Student: The target is 1,4-dihydroxy-6-naphthoate synthase from Eubacteriales, possibly just one domain.

Its sequence is: MYDDLYCKVFVDTDMDYEKLFALLINCIDGKKEAVNYIITEWCDISVQKNKEYNVEQYLLDSTDFLYWKYYLDIEPHNIEESQYIKNIANLLSCLKGCCKGVIIACDFEDEVNGMM

The starting minibinder, 93 residues long, is: MIRFRRGDVEVRILPLGRRVFIVVDVPSEFGVRLSITDDGSRIIVTVEPDPDPDVEPPEGVRVRVSTSGNRTRYFFTVPRRLIDIDRLEVEIR

Predicted structure:
């Protein structure tokens, strides 16, 4: 039982923003709600360009995920906690299939990583 | 992003929404002891290299560790409610 189910997901990919947005909609069966916002029956996703992204820093160490191009902010709604965590793990698996790297930052990281 | 350096220790702080990321780079022989203290007027983040690698983060803080060459990088994820950036001070010991 976690007090906060908010999660941030960093994404390393060569895709431009529009392609990443389309991939996410496909991975989660979602609907565009606004320019940078996707909604499903069980979560909201905000898709952000990372202002800290810097090509030189990325080239120096591509594992430093705070310099990756994009991140997502995800909030649940209308879903039970254990099912939400499973759905997040499924989303990350889908993203990892198409992206160079995916890192989740949330209170339930160990459960998600264990399902992948 | 806010940067601090003392000797061989580098600290970066990046607030992103409801999380504050504190990244500590140290020589690989060290662990990192992180503590967060609120004295009413300031939030003091203390970073201490520790020769004992079995150092646990503060309650509510998660850590991810990455080693490359002779440097180890500790990524601490801190709930935003624990750190008021406007009152933040960093101490490297």
């Amino acid at each position: 039982m976690y007090d906060d189910l908010y999660c941030k997901v960093f994404v390393d990919t060569d895709m431009d923003y529009e392609k990443l947005f389309a991939l996410l909609i496909n991975c989660i069966d979602g609907k565009k709600e606004a320019v940078n916002y996707i909604i499903t029956e069980w979560c909201d996703i905000s898709v952000q360009k990372n202002k800290e992204y810097n090509v030189e820093q990325y080239l120096l160490d591509s594992t430093d995920f705070l310099y990756w191009k994009y991140y997502l902010d995800i909030e649940p709604h209308n879903i039970e906690e254990s099912q939400y965590i499973k759905n997040i793990a499924n989303l990350l698996s889908c993203l990892k299939g198409c992206c160079k790297g995916v890192i989740i930052a949330c209170d339930f990281e160990d459960e998600v990583n264990g399902m992948m | 992003m806010i940067r601090f350096r003392r000797g061989d220790v580098e600290v970066r702080i990046l607030p992103l929404g409801r999380r504050v990321f504190i990244v500590v780079d140290v020589p690989s022989e060290f662990g990192v002891r992180l503590s967060i203290t609120d004295d009413g007027s300031r939030i003091i983040v203390t970073v201490e290299p520790d020769p004992d690698p079995d150092v646990e983060p503060p309650e509510g803080v998660r850590v991810r560790v990455s080693t490359s060459g002779n440097r180890t990088r500790y990524f601490f994820t801190v709930p935003r409610r624990l750190i008021d950036i406007d009152r933040l001070e960093v101490e490297i010991r």

What is the site like?

Tutor: It combines a hydrophobic patch, including target F10, F65, L66 and A105, with many acidic residues. All structures here are computed, and every change in binding is predicted rather than measured. Each mutant is built on and compared with the baseline, the best design so far.

Student: Could R to I at position 62 give the binder a tighter hold?

Tutor: No, a far looser predicted hold. Binder R62 lies against target D107 and forms salt bridges with E109 and D110. Isoleucine cannot pair with acids, a plausible cause, though the mutant cannot be placed reliably on the target.

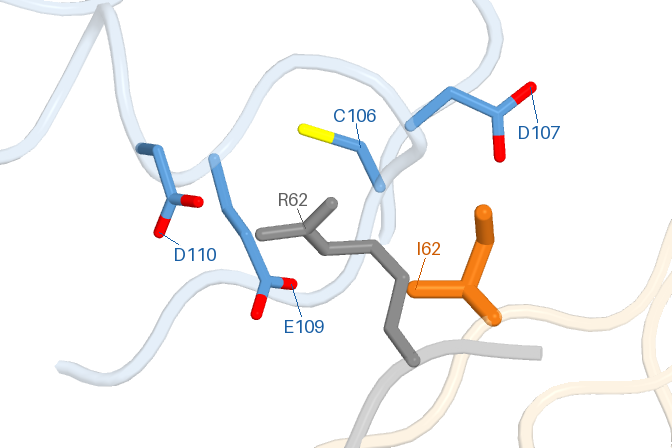
R to I at position 62, old side chain gray and new orange, with target D107, E109 and D110 in blue. In every panel, a dashed line is a polar contact in that particular model; the text goes by what most predictions agree on, which may be fewer bonds.

Student: So if I introduce R to Y at position 62, does binding go down?

Tutor: Yes, predicted binding drops sharply, again without a dependable bound structure. Tyrosine can hydrogen bond but is uncharged, suggesting that this acidic patch prefers a positive partner.

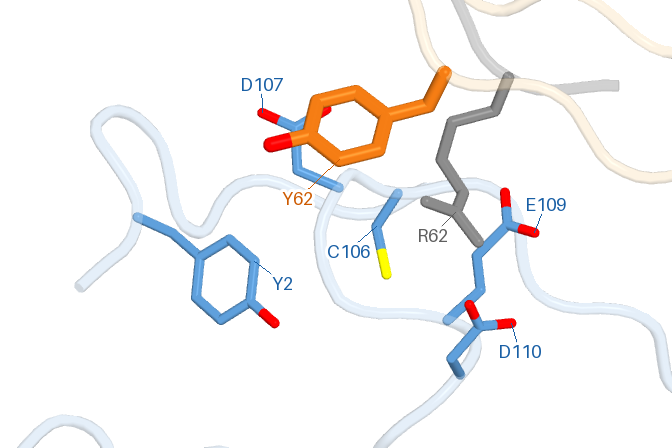
R to Y at position 62, with target D107, E109 and D110.

Student: Would ordering V to A at position 23 give me a better binder?

Tutor: Yes, a far better one by prediction, and it becomes the baseline. Both residues, on strand 3, only graze target L66, but binder R12 now rests against target Y67, and binder F75 against target L66. The smaller side chain may let the sheet settle closer.

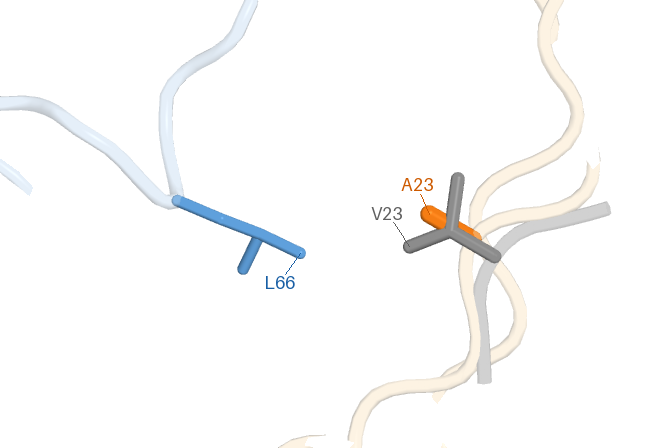
V to A at position 23, with target L66.

Student: Describe how the mutant with F to Y at position 75 binds compared with the baseline.

Tutor: It is predicted to bind far more weakly. Binder F75, on strand 7, sits against target D64, F65 and L66. The added hydroxyl may fit poorly in this baseline, but there is no trustworthy placement to show why.

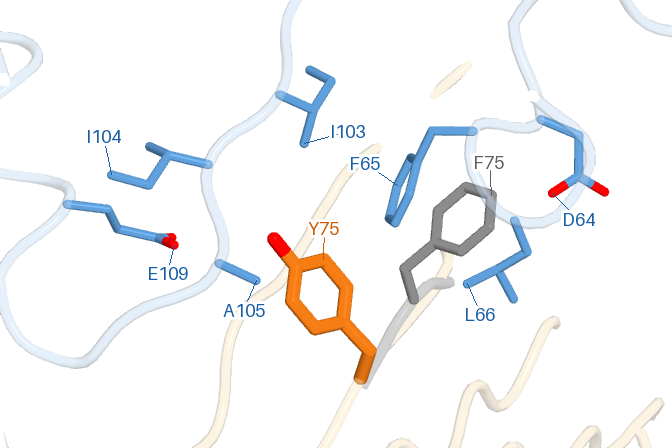
F to Y at position 75, with target D64, F65 and L66.

Student: Tell me if L to E at position 16, with R to K at position 18, compromises binding.

Tutor: Yes, predicted binding is badly compromised. In this binder loop, position 16 trades contacts with target K8, F10 and Y71 for a salt bridge to K51, while binder K18 keeps the bridges to target D4 and E75. Binder F21 also loses target F10. Neither substitution can be blamed alone.

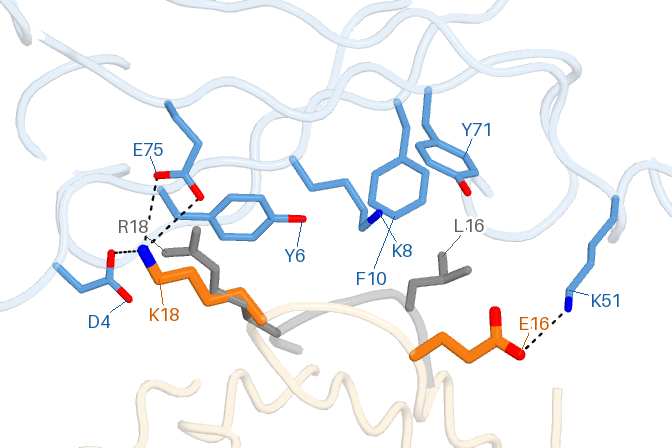
L to E at position 16 and R to K at position 18, with target D4, F10, K51 and E75.

Student: Could R to K at position 19, with F to Q at position 75, tighten the hold?

Tutor: No, the modelled hold stays similar, so neither is kept. Binder K19 retains target Y6 and D107 but loses the bridge to D4. Binder Q75 retains target F65 but loses D64 and L66. Those lost contacts seem dispensable in this combination.

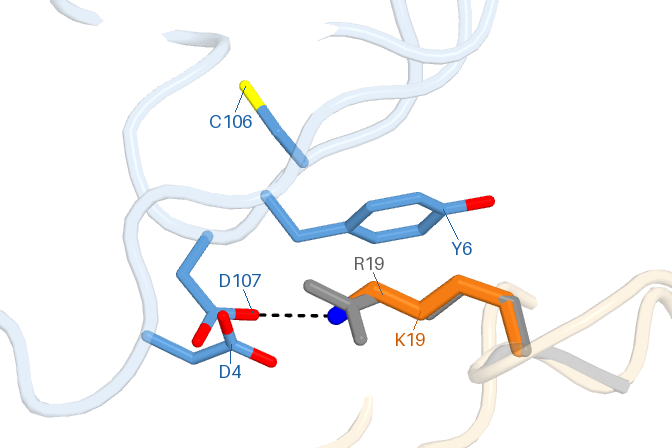
R to K at position 19, with target D4, Y6 and D107.

Student: So if I introduce T to H at position 77, does binding go down?

Tutor: No, predicted binding goes up, and H77 joins A23 in the baseline. Threonine, on strand 7, hardly reaches target A105. Histidine lies against it and hydrogen bonds to target E109. That extra reach probably outweighs the salt bridges lost between binder R62 and target E109, and binder R19 and target D4.

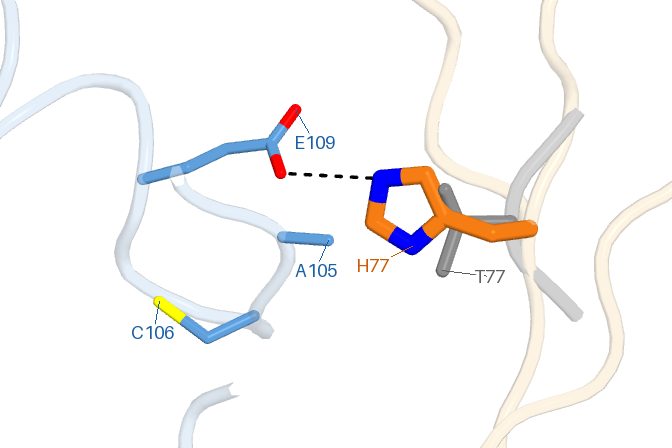
T to H at position 77, with target A105, C106 and E109.

Student: Would ordering L to H at position 14 give me a better binder than I have now?

Tutor: No, a much worse one is expected. Binder L14, on strand 2, touches target E52 and L66. Histidine keeps both, adding a hydrogen bond to E52 and contact with target Y67. However, binder M1 loses its packing against target E52 and Y67, and binder L16 loses target Y71. The polar ring may unsettle its neighbours.

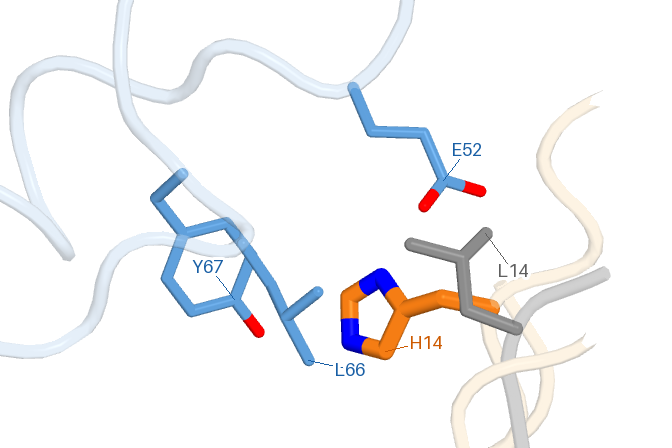
L to H at position 14, with target E52, L66 and Y67.

Student: Describe how R to H at position 18 compares with the baseline.

Tutor: That mutant binds far more weakly in the prediction. Histidine still meets target Y6 but loses the salt bridge to E75, probably because it is shorter and mostly neutral. Binder R19 also slips off target Y6.

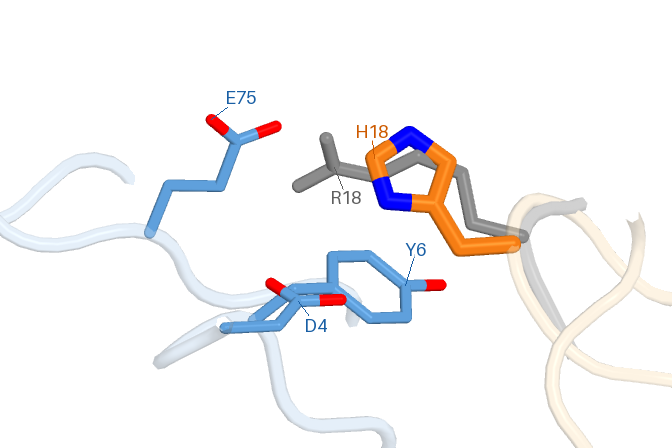
R to H at position 18, with target D4, Y6 and E75.

Student: Tell me if L to E at position 16, with F to Y at position 75, compromises binding.

Tutor: It doesn't; it strengthens predicted binding, and both enter the baseline. Binder E16 exchanges target K8, F10 and Y71 for a bridge to K51, despite the like charge of E52 nearby. Binder Y75 hydrogen bonds to target D64 while retaining F65 and L66. Each substitution appears in an earlier, much weaker mutant, so context seems to matter: perhaps their pairing, or having binder H77 and R18 alongside.

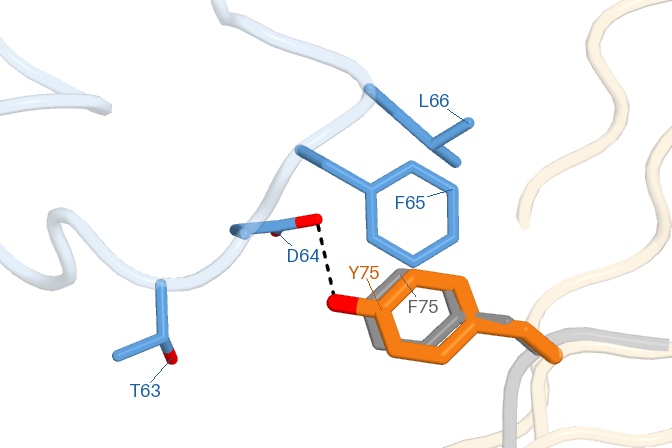
F to Y at position 75, with target T63, D64, F65 and L66.

Student: Could F to Y at position 21 give a tighter hold?

Tutor: No, a looser computed hold. Binder F21, on strand 3, nestles among target K8, F10, F65, L66 and A105. Tyrosine keeps all but K8, and its hydroxyl is probably costly to bury in such greasy surroundings.

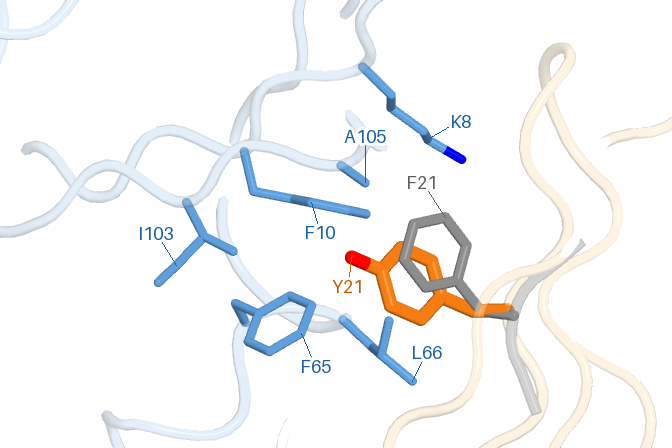
F to Y at position 21, with target K8, F10, F65, L66 and A105.

Student: So if I introduce R to K at position 73, does binding go down?

Tutor: No, predicted binding holds steady, and the baseline keeps R73. On strand 7, arginine bridges target D61 and D64. Lysine bridges D61 and still touches D64, so either positive residue seems adequate.

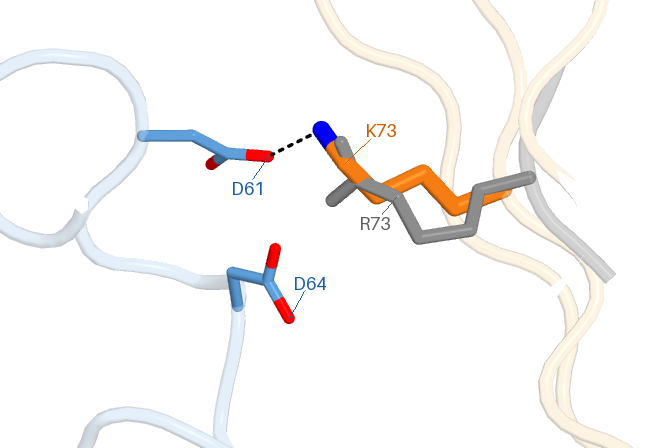
R to K at position 73, with target D61 and D64.

Student: Would ordering S to V at position 68, with R to K at position 73, give me a better binder?

Tutor: No, an equivalent one is predicted, so the baseline stands. Binder S68 has no lasting target contact, and valine only brushes target D61 and T63. Lysine here preserves both of arginine's bridges, so little changes.

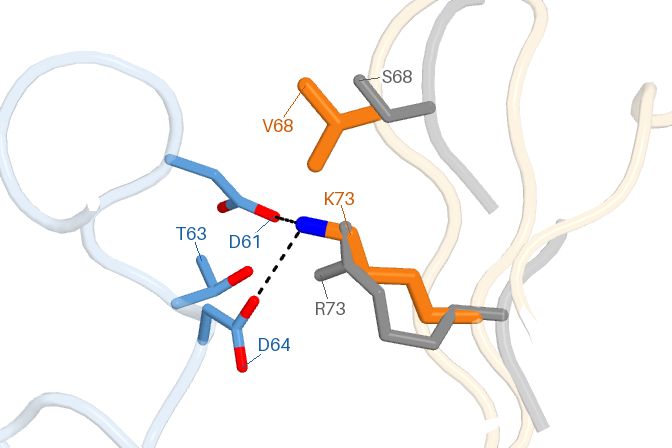
S to V at position 68 and R to K at position 73, with target D61, T63 and D64.

Student: Describe how the mutant with E to L at position 16 and H to M at position 77 binds.

Tutor: Far more weakly than the baseline, as modelled. Binder L16 recovers target K8, F10 and Y71 but gives up the K51 bridge. Binder M77 keeps target A105 but loses C106 and the hydrogen bond to E109. Losing either polar link could matter, but the substitutions' effects cannot be separated.

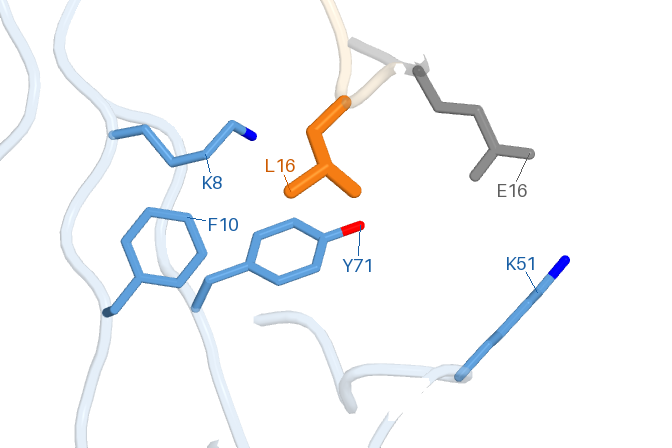
E to L at position 16, with target K8, F10, K51 and Y71.

Student: Tell me if D to N at position 84 compromises binding.

Tutor: No, predicted binding is intact, and the baseline is unchanged. Neither residue in this binder loop engages the target consistently.

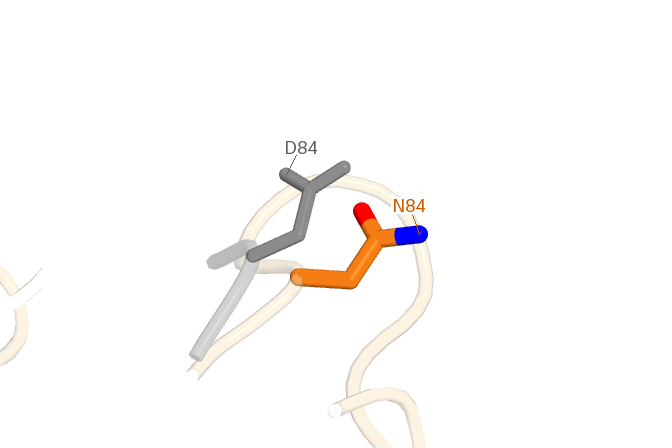
D to N at position 84, with no target residue close enough to draw.

Student: Could E to A at position 59 tighten the hold?

Tutor: No, the expected hold stays similar, so it is not adopted. This loop position also lacks persistent target contact before and after, which probably explains the indifference.

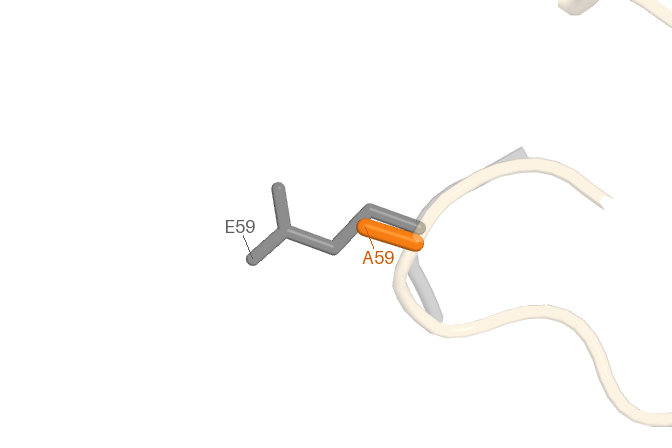
E to A at position 59, with no target residue close enough to draw.

Student: Which design comes out best overall?

Tutor: The one with L to E at position 16, V to A at position 23, F to Y at position 75 and T to H at position 77. It is predicted to bind far better than the start, with a confidently modelled interface.

Its sequence is: MIRFRRGDVEVRILPEGRRVFIAVDVPSEFGVRLSITDDGSRIIVTVEPDPDPDVEPPEGVRVRVSTSGNRTRYYFHVPRRLIDIDRLEVEIR

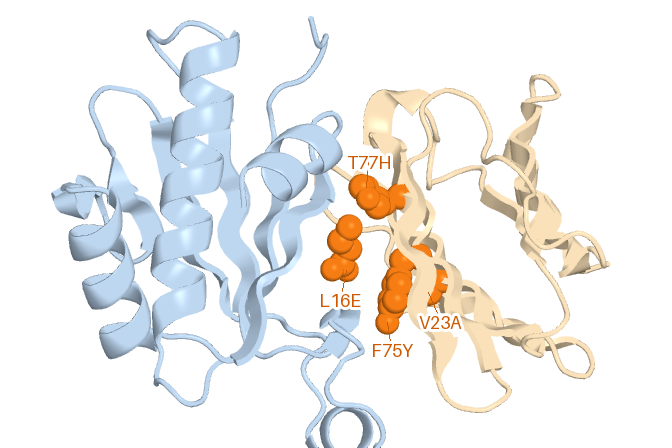
The final complex, target pale blue and binder pale orange, with side chains that differ from the start as orange spheres.

Student: What does this target want from a binder?

Tutor: The predictions favor binder F21 on the hydrophobic patch, with leucine at 14 and a small alanine at 23. Around these they favor positive side chains: binder R18 for target D4 and E75, binder R19 for target D107, binder R62 for target D110, and arginine or lysine at 73 for target D61 and D64. They also favor binder H77 reaching target E109 and, in that background, binder E16 and Y75 together, meeting target K51 and D64.

They argue against removing the charge at binder positions 18 or 62, placing histidine at 14, or adding a hydroxyl at 21. Avoid assuming that a substitution transfers between baselines, since Y75 appears in both a predicted loss and a predicted gain.